Mutations in a minibinder designed against a DUF2290 domain-containing protein

Target, a DUF2290 domain-containing protein from Enterobacterales: MLTLREIHAEILDVTEKVISVGLSNKENYPNIERFGGGISQIGISGVSDLAIALKKVPYKDLYAALEHAKFYNFILADGGIIQMIYIFKNDAILKHKLAYFPSPDFESFQSESELYMDDCVYVEILDKRVIPVAVRFDYDCTPGTFEDLVHPKSHLTLGQYENCRIPVCSPITPSLFIEFILRSFYNTALLNFSDKINLKFKRFQETATALEKDRIHIRVR

Starting binder, a helical design of 91 residues: SEVEDAYIRALFAILDAQDILRMVKYKHDDKDDEDILDMEQKVEDYAGKREELEEAIENGDDDDEVEEQLEDLTADTKDLLDELAEFFQNN

The two are predicted to dock like this:
């Protein structure tokens, strides 16, 4: 069973590794905050569902607010925002919010980037034809928040739709989340720096139901 | 327990309000805006009430009364979340 301290240490480790290979130069190390009832939070921000709360806001304005409020663990070299928030009740995971918000300016970064003209680390990490999308891995086992098939405890959301919920077999650890993002949108960098990043994957216990596994779902191994 | 579940719901609502307030304040340049100051005061008041109810739970106060106050706090905080979100969208 993964503990609060193990997850906090893993966030610090993956953040350091991402910085060490030049994938990020803007970071905020999360604090552990303790509340009553055995509740502890690891994160930079609360547990807000910003996609639902701000659903009518243009993406560019949402991104700018996240950046200015410093609601990120780190920002990737192309402006992609990474958020990792975990909440525990005693020694058991209760909730996580893991989010990737691509920069709204990624097209100008890719199309005529002078980074190809210079010996710059950005050339090694930019995949010119990749079109990133917002990604969330949400987990919540708070009583009353989940319903089999309709609202899985663990789910993946692509883009900004509030009702997109692809079942995930378990909560996701920080290293698994970062590997997913890098493989999905920064795969050239992942391959080039694989021996230096060297992520170690720990796993939570499965929480998906048999009915959820009978649909398109994400298996965590 | 039901009072612990109510506490968690109130806590999450208040944390959400604090995050959205922070985003409102960074998006809006006028920090002396009367609506922002009012919403900030409400967030502070509700966070203080959450701390009082946390102490009430620790002190073994009447669970039914504390649970009712937590449910009221959650409802009030969700109304504040709507106010914050509307302000963010319109300003």
């Amino acid at each position: 069973m993964l503990t609060l301290r193990e997850i906090h240490a893993e966030i610090l480790d993956v953040t350091e590794k991402v910085i060490s290979v030049g994938l990020s130069n803007k970071e905020n190390y999360p604090n552990i905050e303790r509340f009553g009832g055995g509740i502890s939070q690891i994160g930079i921000s609360g547990v807000s569902d910003l996609a639902i709360a701000l659903k009518k806001v243009p993406y560019k304005d949402l991104y700018a607010a996240l950046e200015h409020a410093k609601f990120y663990n780190f920002i990737l070299a192309d402006g992609g925002i990474i958020q990792m928030i975990y909440i525990f009740k005693n020694d058991a995971i209760l909730k996580h919010k893991l989010a990737y918000f691509p920069s709204p300016d990624f097209e100008s970064f890719q199309s005529e980037s002078e980074l190809y003209m210079d010996d710059c680390v950005y050339v090694e990490i930019l995949d010119k034809r990749v079109i990133p999308v917002a990604v969330r891995f949400d987990y919540d086992c708070t009583p009353g928040t989940f319903e089999d098939l309709v609202h899985p405890k663990s789910h993946l959301t692509l883009g900004q739709y509030e009702n997109c919920r692809i079942p995930v077999c378990s909560p996701i650890t920080p290293s698994l989340f970062i590997e997913f993002i890098l493989r999905s949108f920064y795969n050239t960098a992942l391959l080039n720096f694989s021996d230096k990043i060297n992520l170690k994957f720990k796993r939570f216990q499965e929480t998906a139901t048999a009915l959820e596994k009978d649909r398109i779902h994400i298996r965590v191994r | 327990s039901e009072v612990e579940d109510a506490y968690i719901r109130a806590l999450f609502a208040i944390l959400d309000a604090q995050d959205i307030l922070r985003m409102v304040k960074y998006k809006h340049d006028d920090k002396d805006d009367e609506d922002i100051l009012d919403m900030e005061q409400k967030v502070e008041d509700y966070a203080g009430k959450r701390e009082e109810l946390e102490e009430a739970i620790e002190n073994g106060d009447d669970d039914d009364e504390v649970e009712e106050q937590l449910e009221d706090l959650t409802a009030d905080t969700k109304d504040l979340l709507d106010e914050l979100a509307e302000f963010f969208q319109n300003n």

The binder's first helix runs from a nonpolar target patch (F35, I39, I87, L94), across the S45–S48 loop, to a second patch (L50, L54, A65, F71). Its second helix touches target G36, and its third places F88 beside target V57. All structures and binding effects described here are computed, not measured. Mutations refer to the binder, and each mutant is compared with the parent sequence, the best design up to that point.

Binder Y26 rests on target H68 and A69. Y26R, applied to this binder, is predicted to yield looser binding. Arginine hydrogen bonds to the target H68 backbone but leaves A69, and binder D19 loses its bond to target G46. A flat ring probably covers this surface better than a flexible, charged chain.

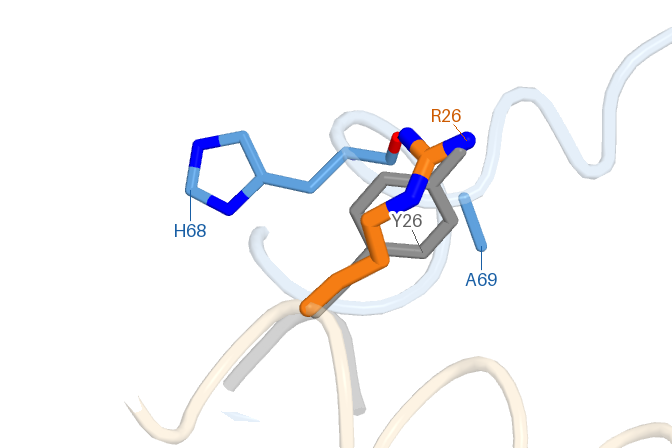
Y26R beside target H68 and A69, with the old side chain gray, the new one orange and target residues blue. In every panel, a dashed line is a polar contact in that particular model; the discussion ignores those that don't recur across predictions.

Binder F12 lies against target V47, I87, L94 and K95. For F12L, the model expects binding to fall. Leucine only grazes target I87 and T142, and binder I8 loses target L94. The smaller side chain seems to give up packing with nothing in return.

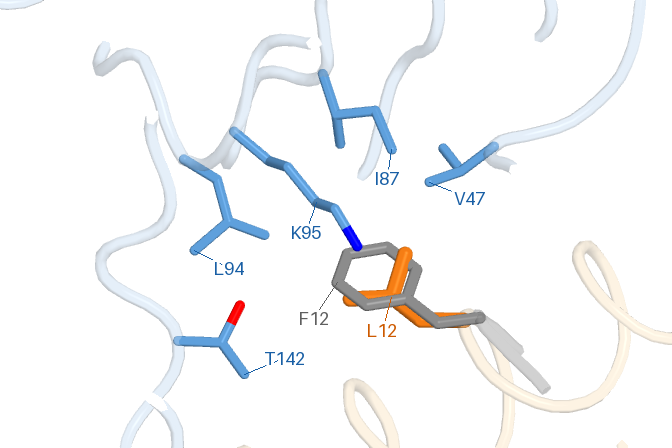
F12L with target V47, I87, L94, K95 and T142.

Binder Q89 just reaches target K56 and V57. With Q89A, predicted affinity is retained. Alanine makes the same faint contacts, suggesting that glutamine adds little. The parent sequence stays.

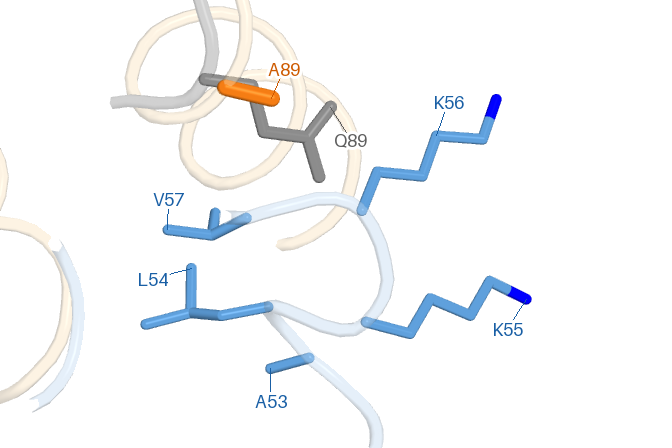
Q89A with target residues A53 to V57.

In D5V/I20L/M23L, the old binder D5 meets target P143, I20 brushes target L50 and A53, and M23 sits among target L50, L54, A65, L66 and F71. The mutant is predicted to bind more tightly and becomes the parent sequence. V5 keeps the proline contact, L20 takes over target L54, and L23 holds the rest of that patch. Binder R9 gains a bond to the target P143 backbone, while E4 loses its salt bridge with target K89. Better-fitting nonpolar side chains may explain the gain, though no mutation is isolated.

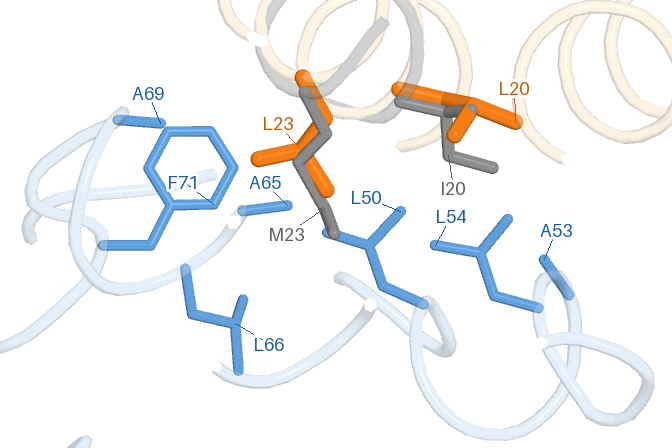
M23L and I20L with target L50, A53, L54, A65, L66, A69 and F71.

F12L/L20A/F88V alters binder F12, near target I87 and L94; L20, on target L54; and F88, on target L54, V57 and A65. The model expects binding to fall sharply and cannot place the binder reliably. Shrinking hydrophobic side chains at both patches together probably removes too much packing.

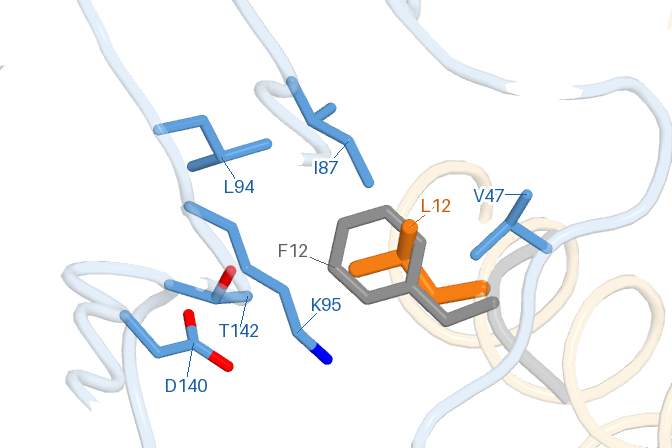
F12L with target V47, I87, L94, K95, D140 and T142.

L23F/A85T replaces binder L23, which contacts target L50, A65, L66 and F71, and A85, which skims target A53 and L54. Predicted affinity is diminished. F23 trades target L50 for A69, and T85 settles against target L54. Either larger side chain could crowd the patch.

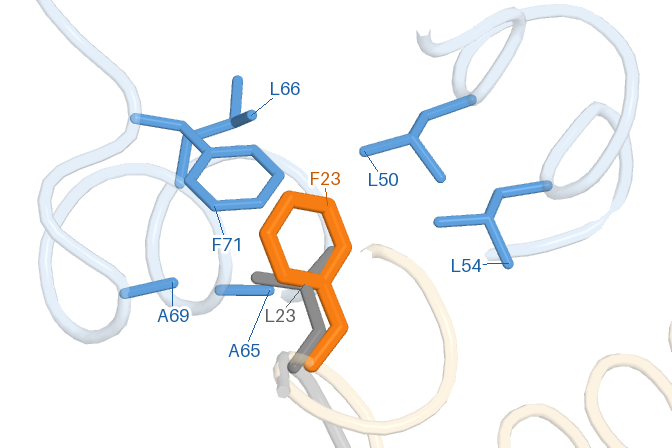
L23F with target L50, L54, A65, L66, A69 and F71.

F12L is next applied alone to the current parent sequence, where binder F12 still covers target V47, I87, L94 and K95. It is predicted to yield a looser binder. Leucine makes only glancing contact with target I87, K95 and T142, and a new contact between binder Q89 and target V57 apparently cannot offset the loss.

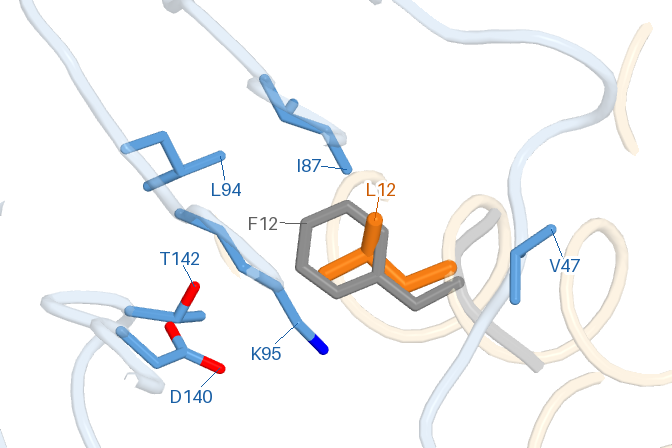
F12L on the updated parent sequence, with target V47, I87, L94, K95, D140 and T142.

L23W changes the binder leucine set among target L50, A65, L66 and F71. The model expects binding to fall steeply. Tryptophan reaches target L62 but leaves L50. Binder F88 loses target A65, and Y26 loses target A69 while gaining a hydrogen bond to H68. The bulky indole probably pushes its neighbors out of place.

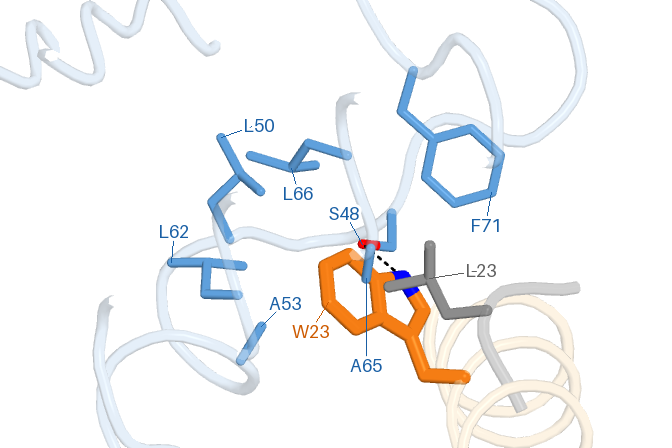
L23W with target S48, L50, A53, L62, A65, L66 and F71.

In D19S/Y26F, binder D19 starts against target S45 and F71, bonded to the G46 backbone, and Y26 lies on target H68 and A69. Predicted affinity improves, and both mutations are carried forward. S19 hydrogen bonds to the target G46 and S48 backbone and nestles against V47, S48 and L50, while F26 keeps the ring contacts. Binder D16 gains a salt bridge with target K97, and R22 a bond to the target S45 backbone. A small, neutral hydrogen-bond donor may suit this loop better than a carboxylate, although the two mutations are not separated.

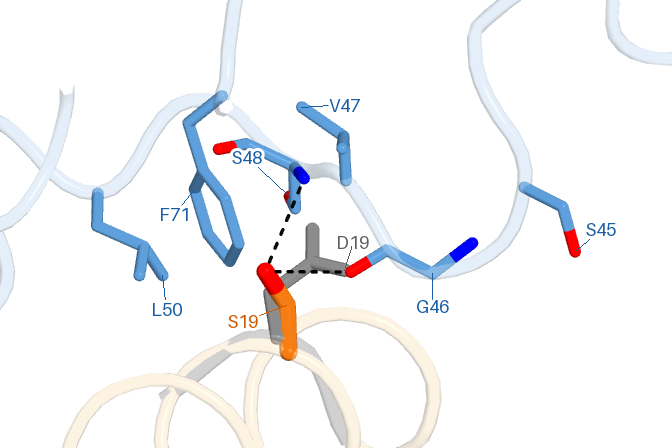
D19S with target S45, G46, V47, S48, L50 and F71.

Binder F12 now contacts target I87, L94 and K95. F12D is predicted to yield a tighter binder, and it enters the parent sequence. Aspartate forms a salt bridge with target K95, and binder V5 and I8 gain target T142, although D16 loses its bridge to target K97. Leucine and aspartate both surrender the ring's packing, but only aspartate supplies a charge pair, which may explain their opposite results on these different parent sequences.

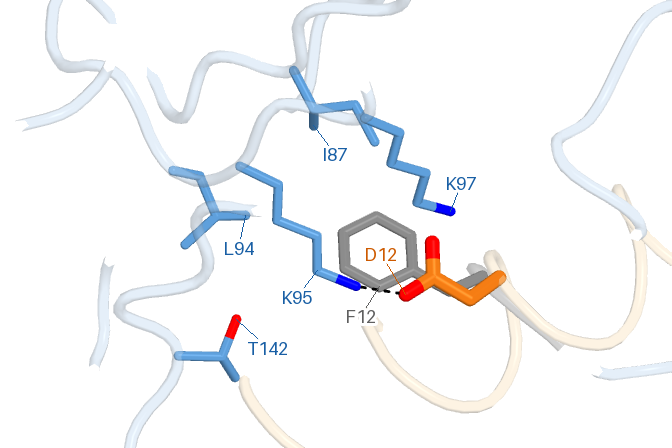
F12D with target I87, L94, K95, K97 and T142.

L15E/D16E/Q89M changes binder L15, which leans on target F35; D16, which hydrogen bonds to target S48; and Q89, at the fringe of target K56 and V57. The model expects a large fall in binding. E15 still touches target F35 but brings its charge close to E33. E16 bonds to the target A53 backbone in place of S48, and M89 presses on target K56 and V57. Charge repulsion and the lost serine bond are plausible causes.

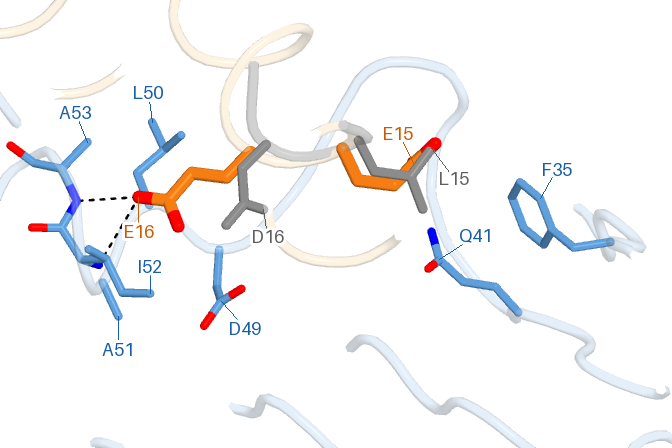
D16E and L15E with target F35, Q41 and D49 to A53.

In V5T/I8T/F88H, the original binder V5 touches target T142 and P143, I8 touches target I39, L94 and T142, and F88 touches target L54, V57 and A65. Predicted affinity is greatly diminished, and no dependable bound structure emerges. Each replacement adds polarity at a largely nonpolar contact, likely weakening both ends of the interface.

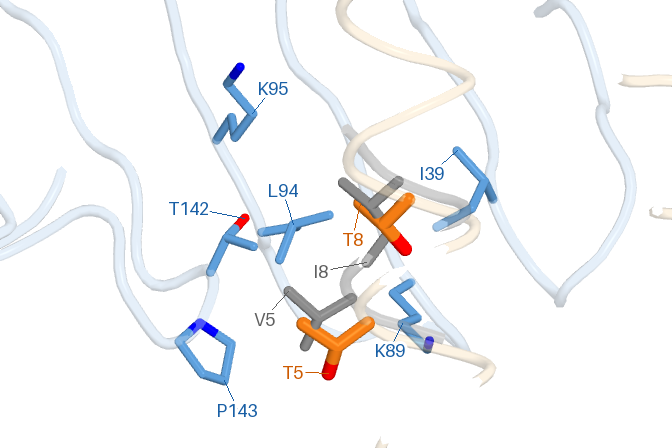
I8T and V5T with target I39, K89, L94, K95, T142 and P143.

F26Y/E54K/A85G involves binder F26, on target H68 and A69; E54, bonded to the target G36 backbone; and A85, faintly touching target A53 and L54. It is predicted to yield a looser binder. Y26 and G85 keep their predecessors' contacts, K54 touches target G36 without the bond, and binder Y7 moves its hydrogen bond from target G36 to F35. These shifts offer no clear explanation, though glycine may destabilize the third helix.

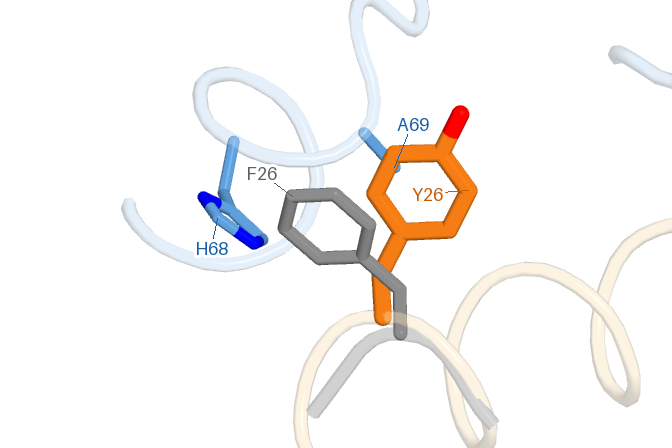
F26Y with target H68 and A69.

In R9F/E54A/E58D, binder R9 and E54 start out bonded to the backbone of target P143 and G36, respectively, and E58 only brushes target G36. The model expects binding to rise, and the mutant becomes the parent sequence. F9 lies against target T145, A54 grazes target F35, and D58 bonds to the target G37 backbone. Binder Y7 bonds to the target F35 backbone and gains contact with G37. The new ring contact and a closer fit around the glycines may both contribute.

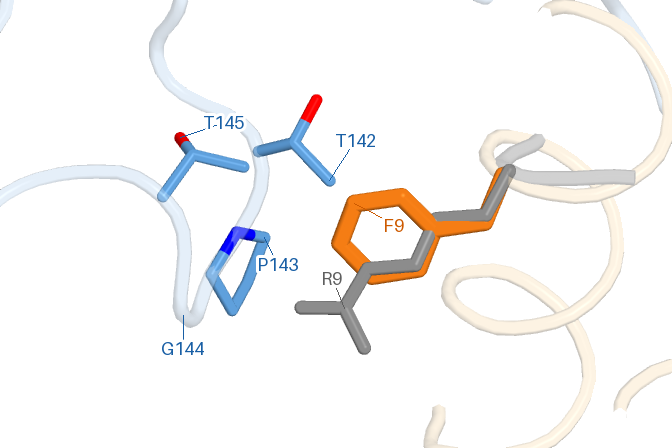
R9F with target T142, P143, G144 and T145.

Binder Q89 now rests against target K56. With Q89A, predicted affinity is about the same. Alanine merely skims target V57, so the lysine contact appears dispensable. Glutamine stays.

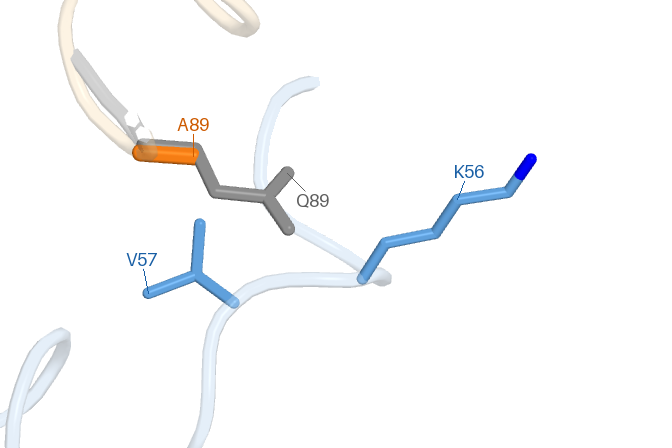
Q89A with target K56 and V57.

The best design carries D5V/R9F/F12D/D19S/I20L/M23L/Y26F/E54A/E58D. It is predicted to bind far better than the starting binder, with a confidently modelled interface.

Final binder: SEVEVAYIFALDAILDAQSLLRLVKFKHDDKDDEDILDMEQKVEDYAGKREELAEAIDNGDDDDEVEEQLEDLTADTKDLLDELAEFFQNN

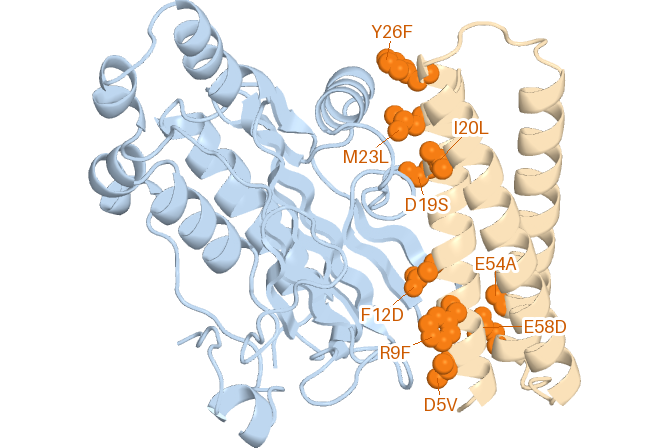
The final complex, with the target pale blue, the binder pale orange and side chains that differ from the start as orange spheres.

The predictions favor a helix that covers both nonpolar target patches and makes polar contacts between them. At one end, binder V5, I8, F9, L11 and L15 supply hydrophobic side chains for target F35, I39, L94 and the T142–T145 loop, while Y7 and D58 hydrogen bond to the backbone around target G36. In the middle, the favored residues are aspartate at binder position 12 for target K95, aspartate at 16 for target S48, and a small serine at 19 for the loop backbone. At the other end, leucines at binder positions 20 and 23 and phenylalanine at 88 cover target L50, L54, V57, A65 and F71, and an aromatic ring at 26 lies on target H68 and A69. Binder position 89 matters little.

Single mutants argue against leucine at binder position 12, tryptophan at 23 and arginine at 26. Combined mutants suggest, less directly, avoiding phenylalanine at 23, an acid at 15 near target E33, and smaller or more polar residues at 5, 8, 20 and 88.